Designing a minibinder against a Lactobacillaceae glycosyl transferase family protein

Target sequence: MKIFVTVATHEQSFTRLMKQIELAAKDNPQDEFYVQYGYSVVPTGKNIHCEKFMTYSHMKEMYQKCDCVVMHAGPASMFDALNAKITPIIVPRYHDLNEHVNNHQVEFTKFLESKAFPIIAVYKDDSLEGALDDVRKGMAVKGYKSHQQKFCSDLENIIEQLMP

Starting binder sequence: MSKKEKKIEKLIEILEIIIEEIGEDSSVLEEQIDEVEELLEKAKDAFEEGNEKKVKKFFRKIVKVFRSHPEFDGGEAFQFLLEKYMMQ

This is the structural model for those sequences.
Amino acid sequence: MKIFVTVATHEQSFTRLMKQIELAAKDNPQDEFYVQYGYSVVPTGKNIHCEKFMTYSHMKEMYQKCDCVVMHAGPASMFDALNAKITPIIVPRYHDLNEHVNNHQVEFTKFLESKAFPIIAVYKDDSLEGALDDVRKGMAVKGYKSHQQKFCSDLENIIEQLMP
Amino acid sequence: MSKKEKKIEKLIEILEIIIEEIGEDSSVLEEQIDEVEELLEKAKDAFEEGNEKKVKKFFRKIVKVFRSHPEFDGGEAFQFLLEKYMMQ
Repeated sequence: MKIFVTVATHEQSFTRLMKQIELAAKDNPQDEFYVQYGYSVVPTGKNIHCEKFMTYSHMKEMYQKCDCVVMHAGPASMFDALNAKITPIIVPRYHDLNEHVNNHQVEFTKFLESKAFPIIAVYKDDSLEGALDDVRKGMAVKGYKSHQQKFCSDLENIIEQLMP
Repeated sequence: MSKKEKKIEKLIEILEIIIEEIGEDSSVLEEQIDEVEELLEKAKDAFEEGNEKKVKKFFRKIVKVFRSHPEFDGGEAFQFLLEKYMMQ
């Protein structure tokens, strides 16, 4: 299985995720891991391929090439994965683990789960390997339409209603 | 605070969440993220001064940036934040 891993550009290291990637790669030598590591520690392994930053077009190529994506709880990245029909495995960053300045990613991930969004959430006590196994069993995402135009229109209407 | 002022403050908070999550998620929009962050800070300052006209002005500029850059798309997640906290 080909796994894309992305942690975007957040300054705090995502060491917890990178350690889990190293373990999963070791336990699954037939898998290939493609890791965009940003400012995080660099995971090592024979089947781990790392790049610090990627252009947007390169990231889109990875969504087409890979069978799944492991990502932080970034809304834009999640939409890109869902739009590309690749299952997003969401690993939210935690404040008390020094991964983020707040717990917004955890709250956001729990919210998406409560709405049955087609994601696989991996919280700090969960196993990434379990999520990867779910994808190997053929877990698929449903079609997902952008809400960008509706969001902008509704935001504009709220502004006009609050401040006529 | 009035109900209106509480809603404006909540909208600032929601926009902070959206901008922070996009900024952490994309390295190719840094200039646009910086622009929206600056506009939001000006809106926060105007809100603290009680200058509603300026708050509205800066919010409208933020929407213009979102419309011009479809890369600022959180999909259904951003829409839900708006519906849950602002449209009820």

All structures and binding effects here are computed predictions, not experimental findings.

1. Problem: What do K4Q and E24Q do in the binder's first helix?
Solution: The prediction is essentially unchanged, and the parent sequence stays. Q4 gains a hydrogen bond to the backbone of target L162. Q24 keeps the glutamate's hydrogen bonds to target H10 and H100, while its backbone pairing shifts from T9 to H10, suggesting that a neutral polar side chain can serve here.

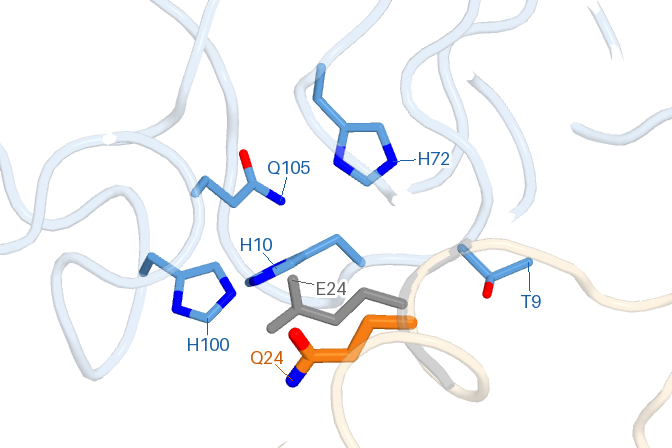
E24Q near target T9, H10 and H100, with the old side chain gray, the new one orange and target residues blue. Each close-up shows one of several predicted models, with close polar atoms joined by dashes; the discussion ignores those that don't recur across predictions.

2. Problem: How does the binder fare with K56L in helix 3 and M87R near its C-terminus?
Solution: It comes out behind in the prediction, and both substitutions are dropped. K56 forms a salt bridge with target E160 and hydrogen bonds to the backbone of M163 and P164, which leucine cannot do. M87 only grazes target I158. The variant has no reliably modelled placement, and neither substitution can be blamed alone.

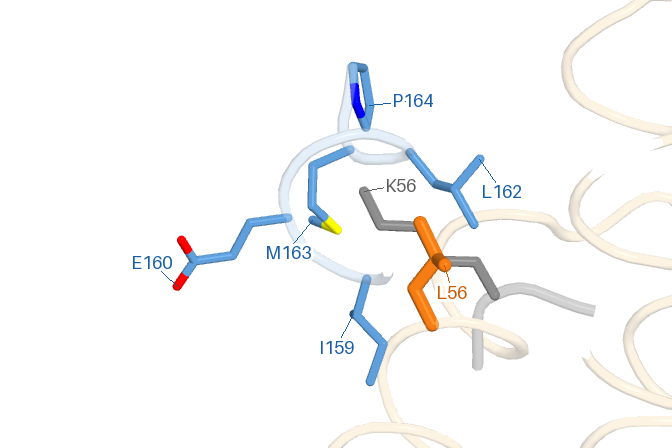
K56L near target E160, M163 and P164.

3. Problem: What follows from G75W in binder helix 4?
Solution: A large predicted gain makes this variant the parent sequence. Glycine hardly reaches target H147, whereas tryptophan lies against H147, K150 and F151 and hydrogen bonds to D154. The indole probably fills vacant space, offering both a broad nonpolar face and an NH donor.

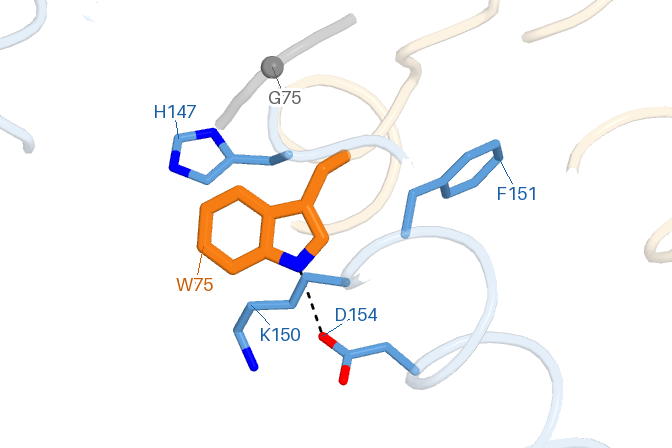
G75W among target H147, K150, F151 and D154, with the old binder laid onto the new pose.

4. Problem: What is the effect of F78Y, also in helix 4?
Solution: The variant is a poorer predicted binder and is set aside. F78 nestles against target F151, D154, L155 and I158, but tyrosine loses these contacts and meets P75 instead. The mostly nonpolar patch may have no good place for a hydroxyl.

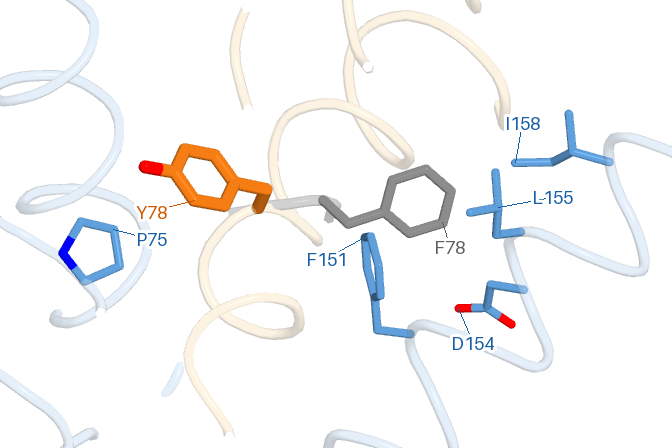
F78Y with target P75, F151, D154, L155 and I158.

5. Problem: What happens with V28Y in a binder loop and A77F in helix 4?
Solution: The pair comes out ahead in the prediction, and both are carried forward. Y28 keeps valine's contact with target Y56 and adds a hydrogen bond to D80. F77 keeps alanine's contact with target F108 and also reaches P75. Either larger ring could be responsible, since neither is tried alone.

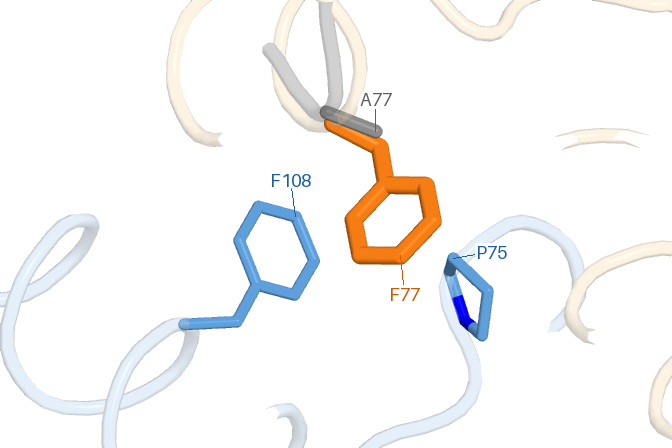
A77F beside target P75 and F108.

6. Problem: How does L11M in helix 1 compare with the parent sequence?
Solution: The two are about level in the prediction, so leucine remains. L11 rests against target L155, while methionine brushes L155, I158 and L162. Both side chains are hydrophobic, and the lighter, wider contact seems an even trade.

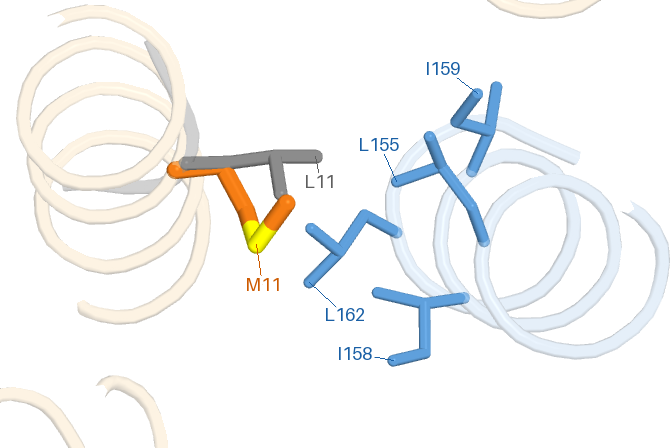
L11M near target L155, I158 and L162.

7. Problem: What does G74L do in the binder loop before helix 4?
Solution: The variant is a far better predicted binder and becomes the parent sequence. Glycine scarcely meets target F151, whereas leucine contacts both F151 and A76, plausibly filling a nonpolar gap. Binder Y28 loses its hydrogen bond to target D80, so that bond appears dispensable.

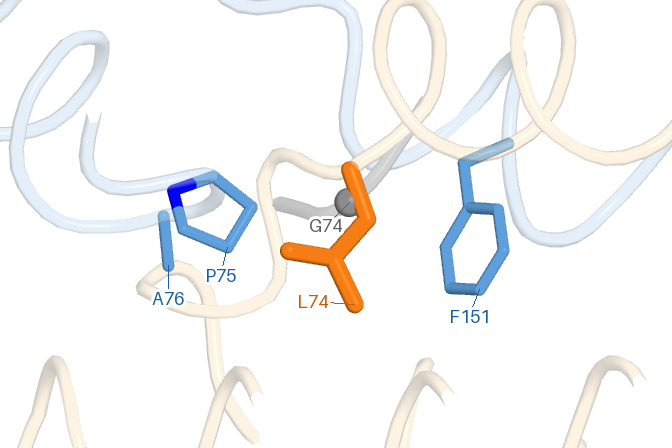
G74L with target P75, A76 and F151.

8. Problem: What results from K4A in helix 1 together with L82A in helix 4?
Solution: There is no clear predicted change, and neither is kept. Binder position 4 only skims target L162 with either side chain. A82 gives up leucine's contact with target I158, which suggests that this contact contributes little.

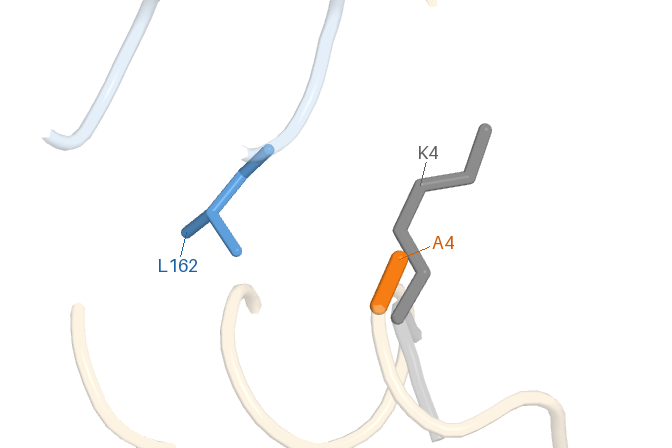
K4A beside target L162.

9. Problem: How does the binder respond to M86E in helix 4?
Solution: The prediction holds steady, and methionine stays. M86 makes only glancing contact with target I158 and L162, and glutamate has no lasting contact. The position probably lies far enough toward the edge to tolerate a charge.

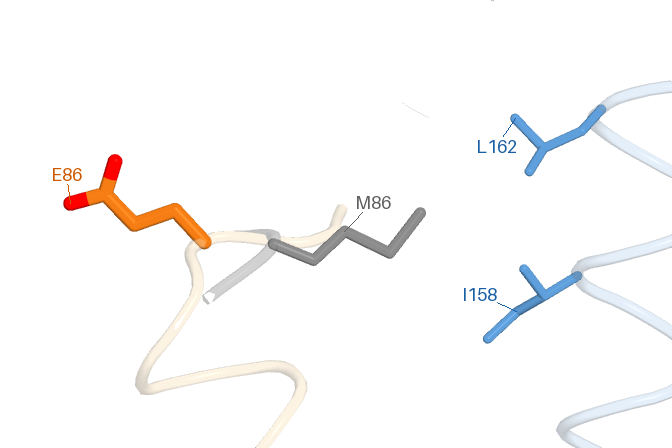
M86E near target I158 and L162.

10. Problem: What comes of F72R in the loop before helix 4?
Solution: The result is a predicted loss, so phenylalanine is retained. F72 lightly touches target Q148 and F151. Arginine contacts A76, forms a salt bridge with D80 and hydrogen bonds through its backbone to Q148. However, binder E24, R67 and D73 lose hydrogen bonds to target H100, Q148 and N83, respectively, which may outweigh the additions.

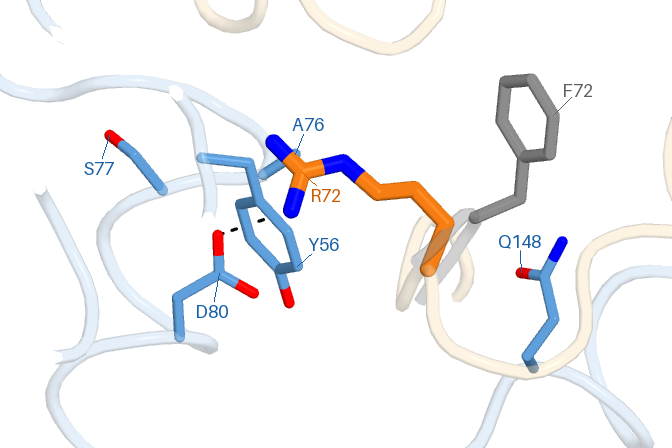
F72R with target A76, D80 and Q148.

11. Problem: Where does F59L in helix 3 leave the binder?
Solution: It roughly ties in the prediction, and the parent sequence stands. F59 covers target I159 and M163, while the smaller leucine reaches only I159. Binder L11 and L15 pick up contacts with target I158 and L155, perhaps compensating.

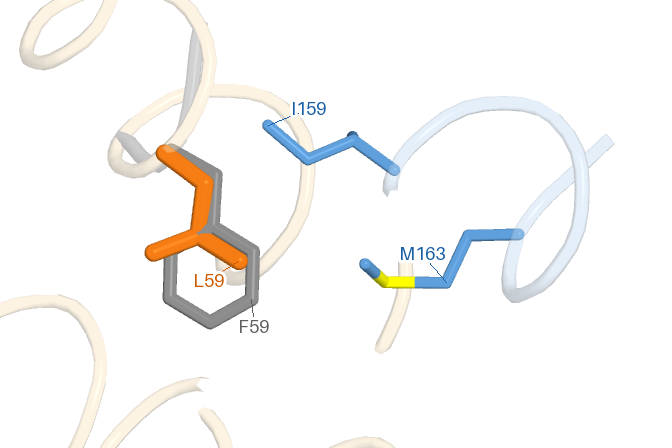
F59L beside target I159 and M163.

12. Problem: What is the outcome of E76I in helix 4?
Solution: This variant falls behind in the prediction and is discarded. E76 lies among target F79, F108, L112 and F117, and both contacts and hydrogen bonds to H147. Isoleucine keeps the nonpolar neighbours and adds F111 and K115, but loses H147. Despite its hydrophobic surroundings, the site seems to reward a polar tip.

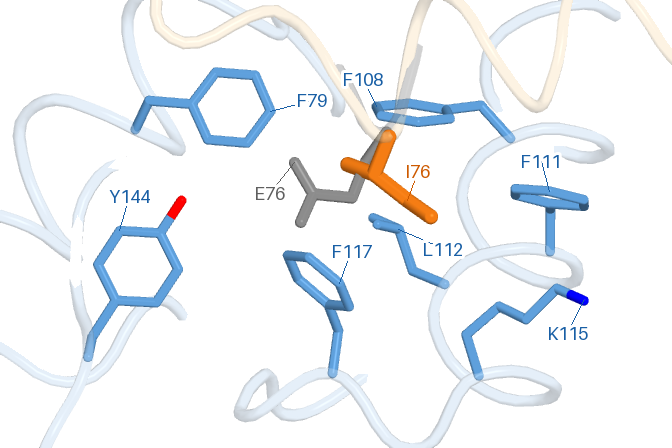
E76I among target F79, F108, F111, L112, K115 and F117.

13. Problem: What do F72L in the loop and F80T in helix 4 do together?
Solution: They bring a large predicted loss, and neither is adopted. Binder L72 grazes target Q148 and F151 just as phenylalanine does. F80 spans target H104, E107, F108 and F111, while threonine keeps only E107 and F108. Losing the ring's coverage is a plausible cause, but the paired substitutions leave this unproven.

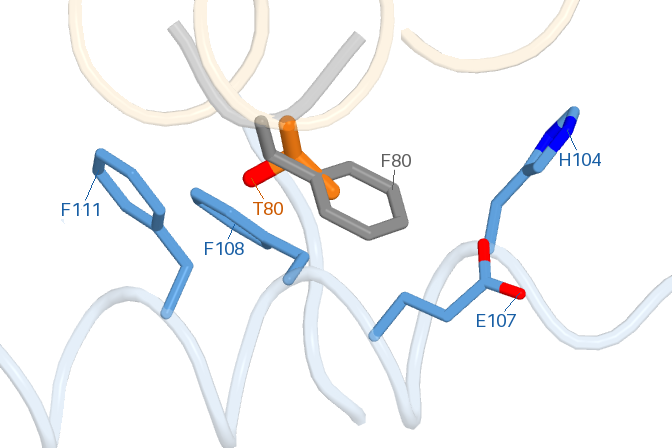
F80T with target H104, E107, F108 and F111.

14. Problem: How does K84A in helix 4 affect the design?
Solution: It makes no appreciable predicted difference, and lysine stays. K84 contacts target H104 and forms a salt bridge with E107, and alanine does neither. The bridge may be worth little because water competes for both charges.

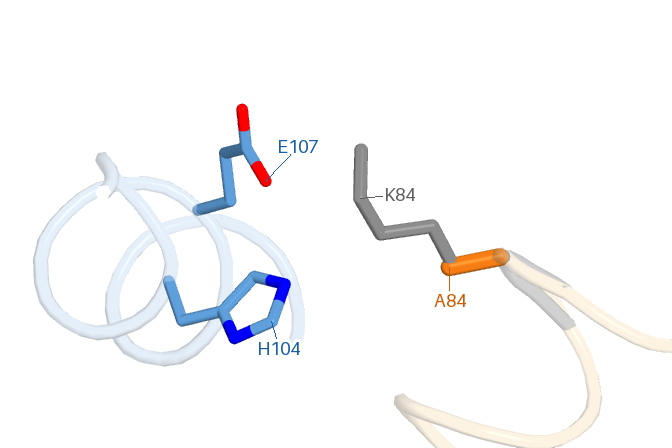
K84A near target H104 and E107.

15. Problem: What happens with F80Y in helix 4?
Solution: Predicted binding is about the same, so the parent sequence is unchanged. Tyrosine preserves phenylalanine's contacts with target H104, E107, F108 and F111 and adds a hydrogen bond to E107. Unlike at binder position 78, the hydroxyl finds a partner with the ring still in place, though without evident benefit.

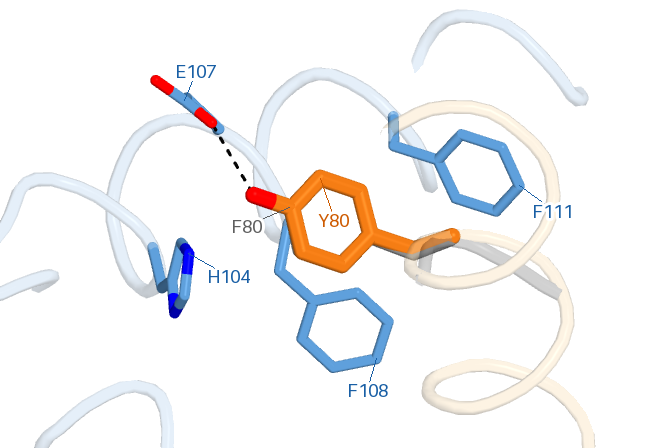
F80Y with target H104, E107, F108 and F111.

16. Problem: How does the binder fare with L74G in the loop and W75L in helix 4?
Solution: It comes out far behind in the prediction, and both are rejected. G74 loses target A76 and hardly reaches F151. L75 still contacts target H147, K150 and F151 but cannot hydrogen bond to D154. Undoing the gain from variant 7 could explain much of the drop, so the separate cost of W75L is unknown.

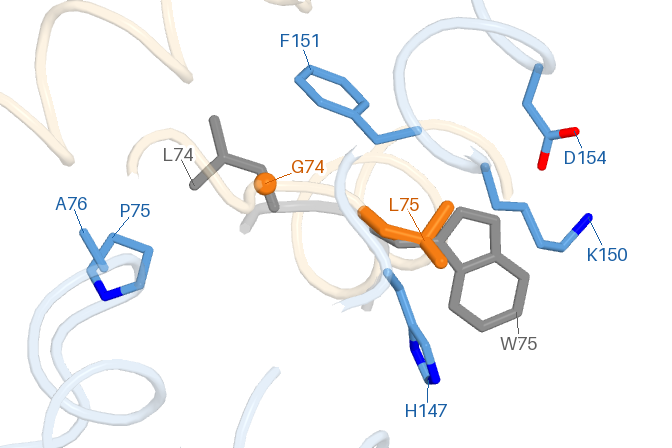
L74G and W75L with target A76, H147, K150, F151 and D154.

The best design is variant 7, a far better predicted binder than the start, with a confidently modelled interface. It carries V28Y, G74L, G75W and A77F.

Final binder sequence: MSKKEKKIEKLIEILEIIIEEIGEDSSYLEEQIDEVEELLEKAKDAFEEGNEKKVKKFFRKIVKVFRSHPEFDLWEFFQFLLEKYMMQ

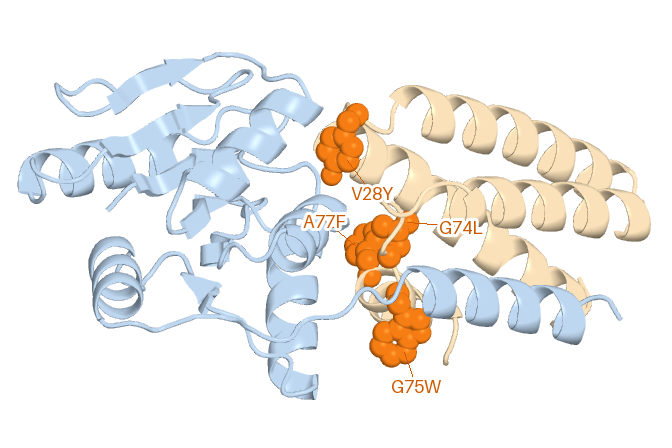
The final complex, with the target pale blue, the binder pale orange and side chains that differ from the start as orange spheres.

The predictions favor nonpolar bulk around target F151. Binder L74 and W75 give the clearest gains, with tryptophan also bonding to target D154, and position 78 does better with phenylalanine than tyrosine. Either of those rings serves at binder position 80, against target F108 and F111. Binder Y28 and F77 are favored as a pair.

Polar groups also appear to matter. The predictions favor glutamate over isoleucine at binder position 76, where it reaches target H147. The modelled interface also retains binder E24 and D25 bonding around target H10, H100, H72 and S77, K56 pairing with E160, and D73 bonding to N83, Y144 and S146, though their individual worth is not established. The substitutions tried at binder positions 4, 11, 24, 59, 82, 84 and 86 change little.

The predictions argue against glycine at binder positions 74 and 75, tyrosine at 78, isoleucine at 76 and arginine at 72, and against the pairs K56L with M87R and F72L with F80T.